Nanobody variants against the gliding motility regulatory protein FrzE

The site on FrzE from Myxococcus xanthus posed a mixed chemical problem: a binder had to cover hydrophobic side chains while satisfying the charged groups and exposed backbone around them.

The target sequence was: DISNEVREQLDRVESDLHMLRDDAFRFVRRNDDGINTLHGNLAKMADHVAEARLVPLSTVFDAFPRAVREMSRTQGKEVDLVIENADIGVDRSMLGDVRDALVHLLRNSVDHGVESPDTRQQLGKPLNGRIRIRVRVDGDMLHIEVEDDGRGIDPERLRQAAISKRLINAVQAAALSEREAIELIFRPGFSTRDQVSELSGRGVGMDVVKRKVETLGGSVGVSSRIGRGSTITLRLPQSL

The starting nanobody was: QVQLVESGGGMVQPGGSLRLSCAASGFTFRDYYMSWVRRAPGKGPEWVSEINSEGSSTYYADSVKGRFTISRDNAKNTLYLQMNSLKPEDTALYYCAALPDMWGGEEFEYWGQGTQVTVSS

Backbone model:
Amino acid sequence: DISNEVREQLDRVESDLHMLRDDAFRFVRRNDDGINTLHGNLAKMADHVAEARLVPLSTVFDAFPRAVREMSRTQGKEVDLVIENADIGVDRSMLGDVRDALVHLLRNSVDHGVESPDTRQQLGKPLNGRIRIRVRVDGDMLHIEVEDDGRGIDPERLRQAAISKRLINAVQAAALSEREAIELIFRPGFSTRDQVSELSGRGVGMDVVKRKVETLGGSVGVSSRIGRGSTITLRLPQSL
Amino acid sequence: QVQLVESGGGMVQPGGSLRLSCAASGFTFRDYYMSWVRRAPGKGPEWVSEINSEGSSTYYADSVKGRFTISRDNAKNTLYLQMNSLKPEDTALYYCAALPDMWGGEEFEYWGQGTQVTVSS
Repeated sequence: DISNEVREQLDRVESDLHMLRDDAFRFVRRNDDGINTLHGNLAKMADHVAEARLVPLSTVFDAFPRAVREMSRTQGKEVDLVIENADIGVDRSMLGDVRDALVHLLRNSVDHGVESPDTRQQLGKPLNGRIRIRVRVDGDMLHIEVEDDGRGIDPERLRQAAISKRLINAVQAAALSEREAIELIFRPGFSTRDQVSELSGRGVGMDVVKRKVETLGGSVGVSSRIGRGSTITLRLPQSL
Repeated sequence: QVQLVESGGGMVQPGGSLRLSCAASGFTFRDYYMSWVRRAPGKGPEWVSEINSEGSSTYYADSVKGRFTISRDNAKNTLYLQMNSLKPEDTALYYCAALPDMWGGEEFEYWGQGTQVTVSS
């Protein structure tokens, strides 16, 4: 019967079309799976390369006790340095900038933060001042805190300095909160380098420290309480 | 209103001595590191000496160590520079300058007008 033969041919064609469609879907899925696997493997390789580039912060922190001792001796102060978690690593390419920023923070703590032993005795503080460097990792961000137990940062002196430097006027200064006033130390233009300041070794401003850290993809924070001390926090990506 | 006024300069023969003074007004003197800076003819500024806000630590350029002594009297708001064994190379205009003793105090905020020191035979 010709009618049955035609029907059978049409059924066979329909079955072949369904099988071809299924084969096409399977082919696309296998390619997607292969691409996802390759992306996963490439991500793992990138992670391994990033970890291999990490160098312990101790490679730069090990010089800090001697540096603080020398700074303290020349300023007639007694300062103890405590370093915590220096075994945490950072990308080798950032070590120089981290070292330079921290040396500057340590110098500010010794020179302007920690009081002389006589003043500390009058205030009922331990005669030896304390500076603490504490490192931690939070996600992919490195946090380095430099804390002293000195006189703190006076927001009113910073308001007045900013007015004197014509960075803000008296109305603007009065509108700043204490936190905002303390952050003036990072304000572009607050420290204007001059030739004599560079010769004395004090020509690098806190705005330069902030700019270096931001260039590395990080941020700088400050907290302070008059009479209790100051904490500067550097946040940096652990790897570039 | 802020003033730093130097005095005590003059002419002196090599080997002589001079004492410079810098009278400060219009700011809280005891809150500042104080420095002497000099400018010789045809040259840029040269840092000479510095004293911390309390007067407990002093610093000198190598060229003047052992010959110059910086001091301050916070009760009188006055900075001093005792210059002994003067040399012709010390001929310059001498300025006092004030650096804030505070976090972020990185540059001289106030300057005097200078006093001339001339050392010649």

All structures were computed, as was each verdict on whether a change strengthened, weakened or preserved binding; nothing was measured. Numbering ran sequentially along each chain, without an antibody scheme.

At the start, the binder's CDR3 loop set Trp103 among target residues including Leu105, Ile153, Met206 and Ile232. Binder Glu50, Asp101 and Glu107 formed salt bridges with target Arg202, Arg151 and Lys165, respectively. Each variant was built on the current lead, initially this design.

1. Gly105Thr replaced a CDR3 glycine that only grazed target His112. Given this change, the variant was expected to bind about as well as the current lead, and it was set aside. Threonine rested against target Phe190, apparently too small a gain to matter.

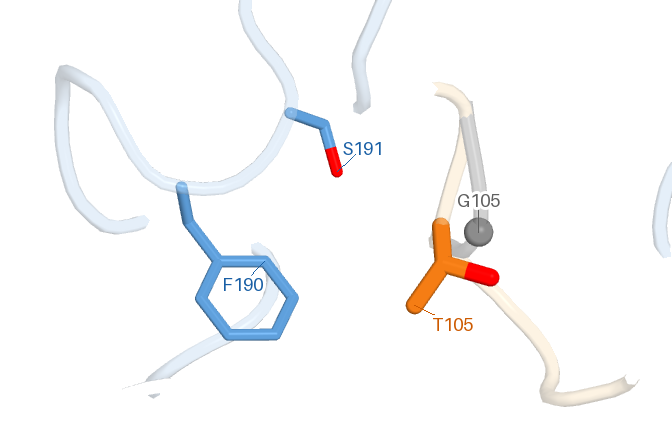
Gly105Thr is shown with the old residue in gray, the new one in orange, and target Phe190 and Ser191 in blue. Here and below, any dashes link polar atoms that lie close in one sampled model; the discussion ignores those that don't recur across predictions.

2. Gly105His put a ring at the same lightly engaged position. In silico, affinity was essentially unaltered, so glycine stayed. Histidine lay against target Phe190 and Lys165 and hydrogen-bonded to the lysine, but binder Asp31 lost its hold on target Arg157, which may have offset the gain.

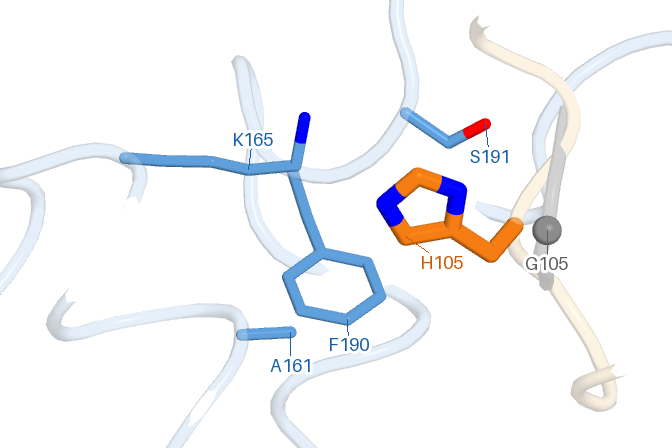
Gly105His is shown with target Ala161, Lys165, Phe190 and Ser191.

3. Gly105Tyr exchanged that glycine for a larger aromatic residue. The predicted outcome for engagement of the target was an improvement, and this became the current lead. Tyrosine covered target Lys165, Phe190 and Ser191, while binder Glu106 gained a salt bridge to target Arg202. The broader ring probably fitted this surface better than threonine or histidine had.

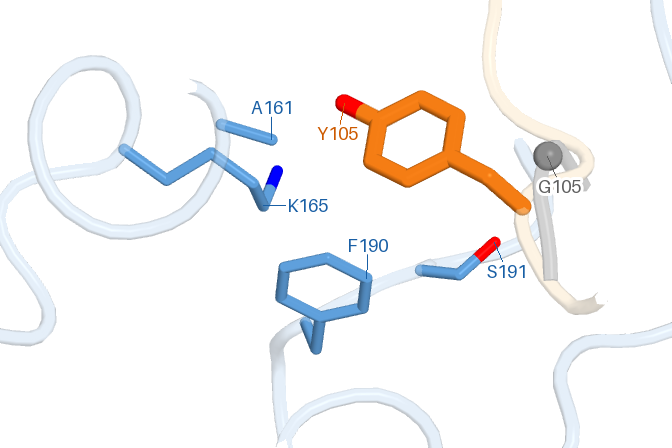
Gly105Tyr is shown with target Ala161, Lys165, Phe190 and Ser191.

4. Ser57Gln lengthened a CDR2 residue that touched target Gln75 and hydrogen-bonded to its backbone. The variant was expected to roughly equal the current lead in binding and was not kept. Glutamine gave up that bond but lay against target Gln75 and Gly76, plausibly an even trade.

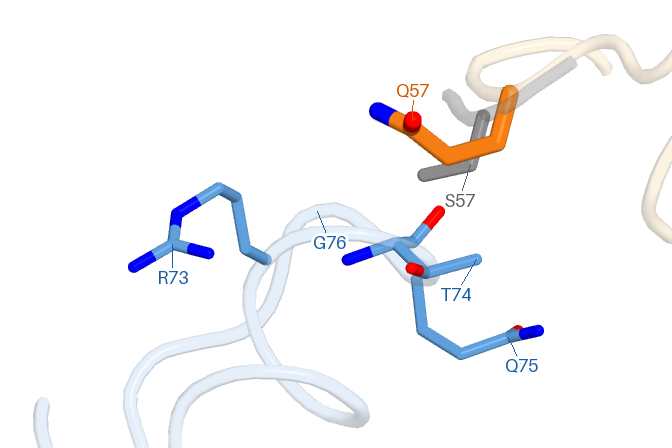
Ser57Gln is shown with target Arg73, Thr74, Gln75 and Gly76.

5. Tyr32Glu placed an acid in CDR1, where tyrosine had only brushed target Arg157. In silico, affinity fell sharply, and tyrosine was retained. No reliable bound arrangement emerged, and the tyrosine's slight contact did not explain so large a loss.

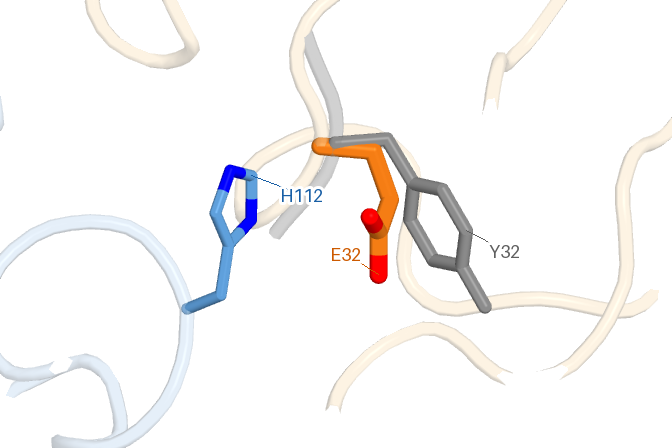
Tyr32Glu is shown with target His112, the old binder laid onto the new pose.

6. Ser57Ala removed the hydroxyl from the serine bonded to the backbone of target Gln75. The computed outcome for engagement was a large improvement, and the change was carried forward. Alanine nestled against target Thr74 and Gln75, while binder Ser56 took over the backbone hydrogen bond. A compact methyl group may have let the loop settle in a way that serine and glutamine did not.

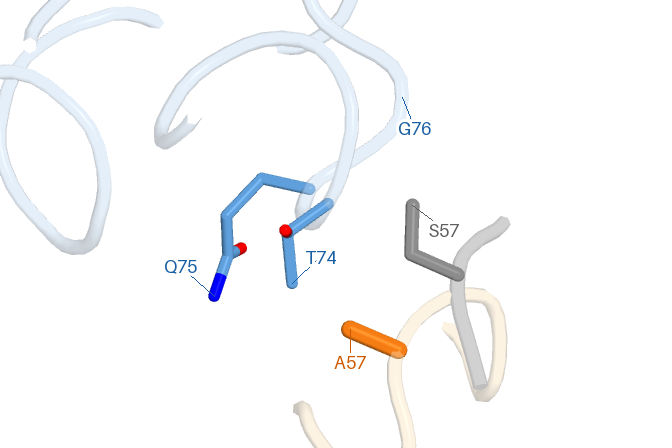
Ser57Ala is shown with target Thr74, Gln75 and Gly76.

7. Gly104Leu/Glu109Leu made CDR3 more hydrophobic. The glycine's backbone had hydrogen-bonded to target Asn108, Ser191 and Met206, and the glutamate to target Ser164. Given these changes, the variant was expected to fall far short of the current lead in binding, and it was dropped. The binder could not be placed with confidence. Crowding at the closely held glycine was a plausible cause, though the pair left the blame unresolved.

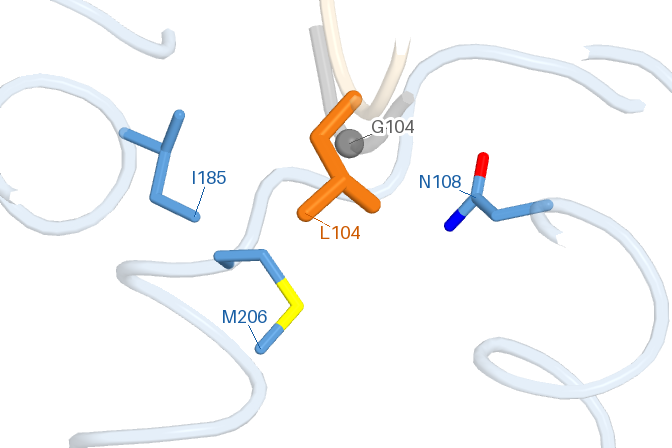
Gly104Leu is shown with target Asn108, Ile185 and Met206.

8. Glu106Asn/Phe108Leu altered CDR3 residues that both met target Arg193, the glutamate through a salt bridge and the phenylalanine through packing. The glutamate also lay along target Gly203 to Gly205. In silico, the pair lowered affinity, and neither change was kept. Asparagine hydrogen-bonded to target Ser191 and the backbone of Arg202 and Val204, while leucine touched target Val196. Lost salt bridges to Arg193, including one from binder Glu50, may have outweighed these gains.

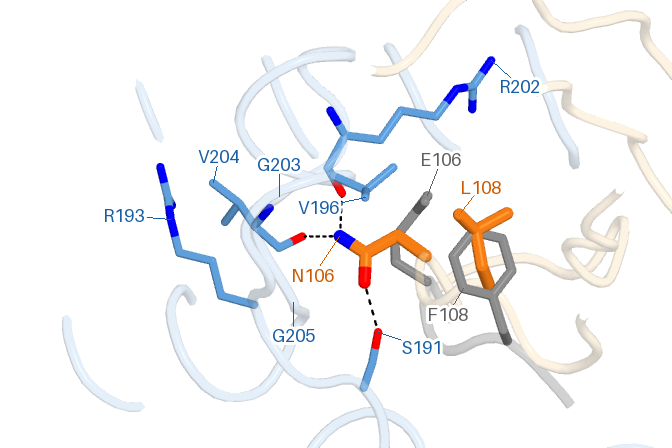
Glu106Asn/Phe108Leu is shown with target Ser191, Arg193, Val196 and Arg202 through Gly205.

9. Met102Gln/Phe108Val replaced a CDR3 methionine lying against target Arg157 and Leu158, along with the phenylalanine on target Arg193. The predicted outcome for engagement was no real change, so the current lead stood. Glutamine hydrogen-bonded to Arg157, while valine scarcely reached target Asp194. The new bond might have balanced lost packing, or both changes might have mattered little.

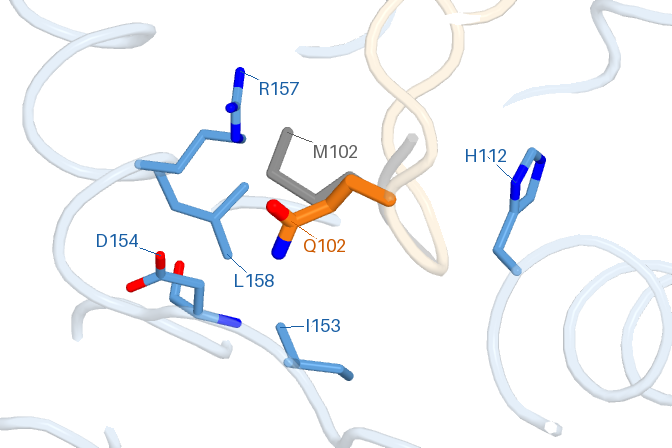
Met102Gln is shown with target His112, Ile153, Asp154, Arg157 and Leu158.

10. Leu99Glu/Phe108Trp changed a CDR3 leucine that skimmed target Arg193 and the phenylalanine resting on it. Given this pair, the variant was expected to surpass the current lead in binding, and it took that place. Glutamate formed a salt bridge with Arg193, and tryptophan spread over target Arg193, Val196 and Ser197. Charge pairing and broader packing were both plausible contributors, but this variant did not separate them.

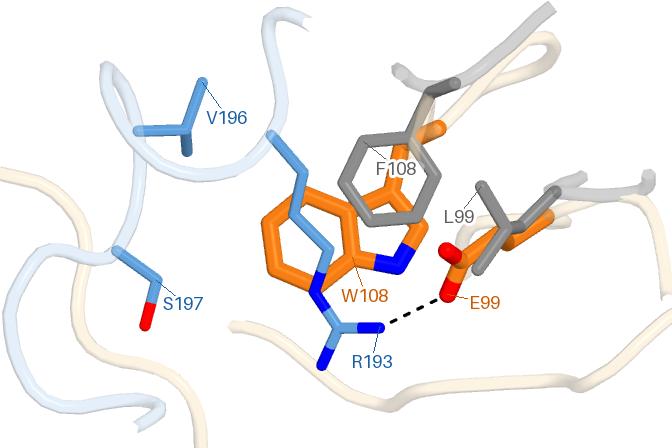
Leu99Glu/Phe108Trp is shown with target Arg193, Val196 and Ser197.

11. Ala57Glu/Glu99Leu replaced the alanine beside target Thr74 and Gln75 and the glutamate paired with target Arg193. In silico, affinity dropped steeply, and both changes were discarded. Binder Leu99 touched Arg193 without pairing its charge. Binder Glu57 gained a salt bridge to target Arg107 and a hydrogen bond to Gln75, but sat near target Asp111. Repulsion there, the lost bridge, or both could have been responsible.

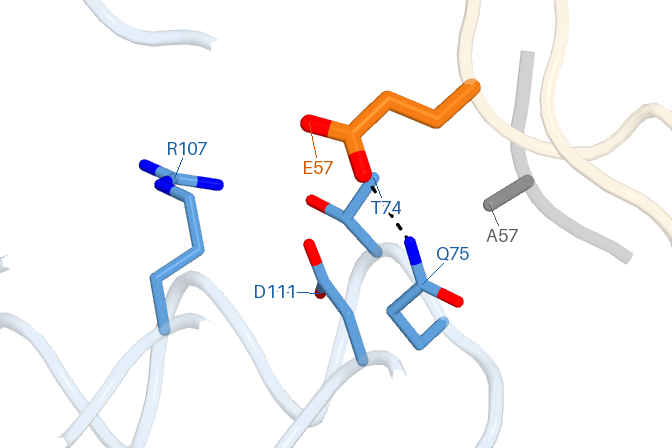
Ala57Glu is shown with target Thr74, Gln75, Arg107 and Asp111.

12. Glu99Trp changed only the glutamate that bridged to target Arg193. The modelled outcome for engagement was a large loss, so glutamate stayed. Tryptophan leaned on target Arg202, and binder Glu50 also lost its bridge to Arg193. This suggested that the arginine-rich patch preferred an acid to a bulky neutral ring.

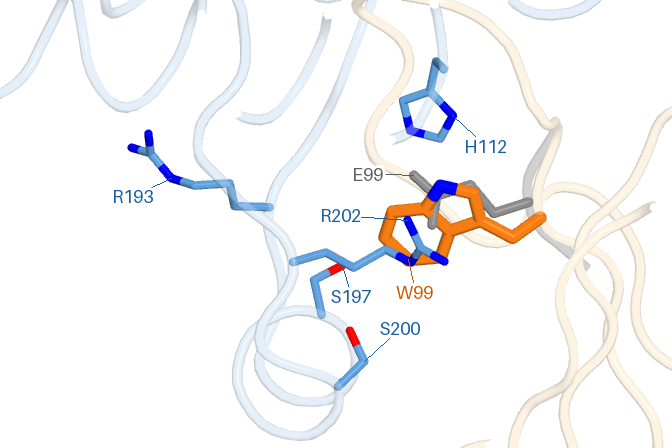
Glu99Trp is shown with target His112, Arg193, Ser197, Ser200 and Arg202.

13. Gly104Phe added a ring to the glycine whose backbone bonded to target Asn108. The variant was expected to bind far more weakly than the current lead and was rejected. Phenylalanine contacted target Leu105, Asn108, Gly205 and Met206, but the binder shifted, and its Tyr32 and Tyr33 lost hydrogen bonds to target Arg157 and Gln75. Like the earlier pair containing Gly104Leu, this suggested little room for bulk here.

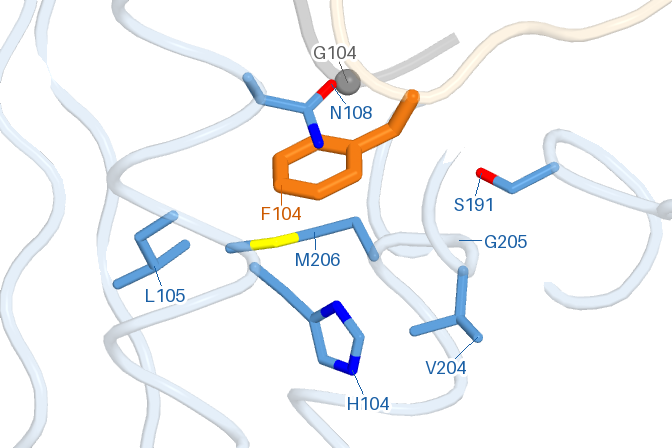
Gly104Phe is shown with target His104, Leu105, Asn108, Ser191 and Val204 through Met206.

14. Glu106Leu replaced a residue that now held target Ser191, Thr192 and Arg193 through its backbone. In silico, affinity stayed about level, and the current lead was kept. Leucine preserved those hydrogen bonds and added contact with target Val204. In this setting, the main chain seemed to matter more than the charge.

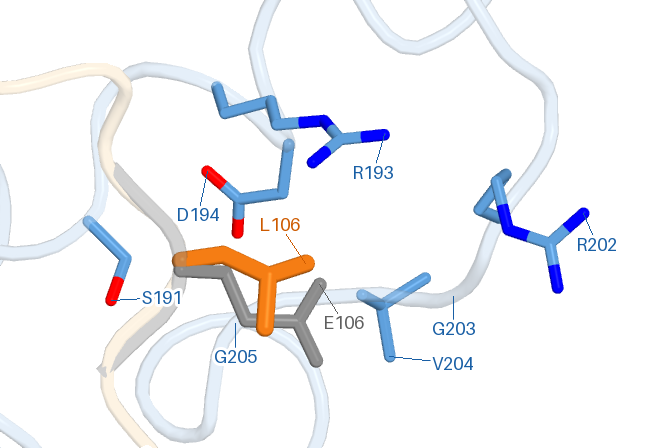
Glu106Leu is shown with target Ser191, Arg193, Asp194 and Arg202 through Gly205.

The best design overall was variant 10, carrying Ser57Ala/Leu99Glu/Gly105Tyr/Phe108Trp. It was predicted to bind far better than the start, with a confidently modelled interface.

Its sequence was: QVQLVESGGGMVQPGGSLRLSCAASGFTFRDYYMSWVRRAPGKGPEWVSEINSEGSATYYADSVKGRFTISRDNAKNTLYLQMNSLKPEDTALYYCAAEPDMWGYEEWEYWGQGTQVTVSS

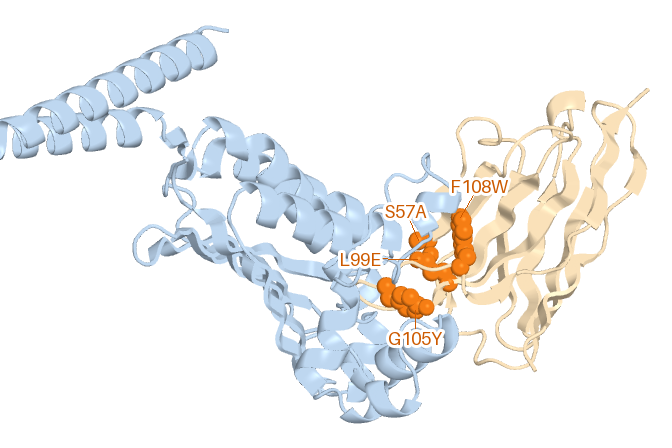
The final complex is shown with the target in pale blue, the binder in pale orange, and side chains that differ from the start as orange spheres.

So what did this target want? The predictions favored an interface carried by the binder's CDR3, with Trp103 in the hydrophobic cluster, glycine beside it at 104, and tyrosine at 105 over target Phe190. They favored binder acids at 50, 99, 101 and 107 facing the target's basic residues, and, alongside Glu99, tryptophan at 108. Of these, positions 50, 101, 103 and 107 were never varied, so their importance was inferred from contacts alone. Alanine suited binder position 57, while position 106 accepted glutamate or leucine with its backbone bonds intact.

The predicted choices to avoid in the binder were bulk at 104, tryptophan at 99 and glutamate at 32, together with the pairs Ala57Glu/Glu99Leu and Glu106Asn/Phe108Leu.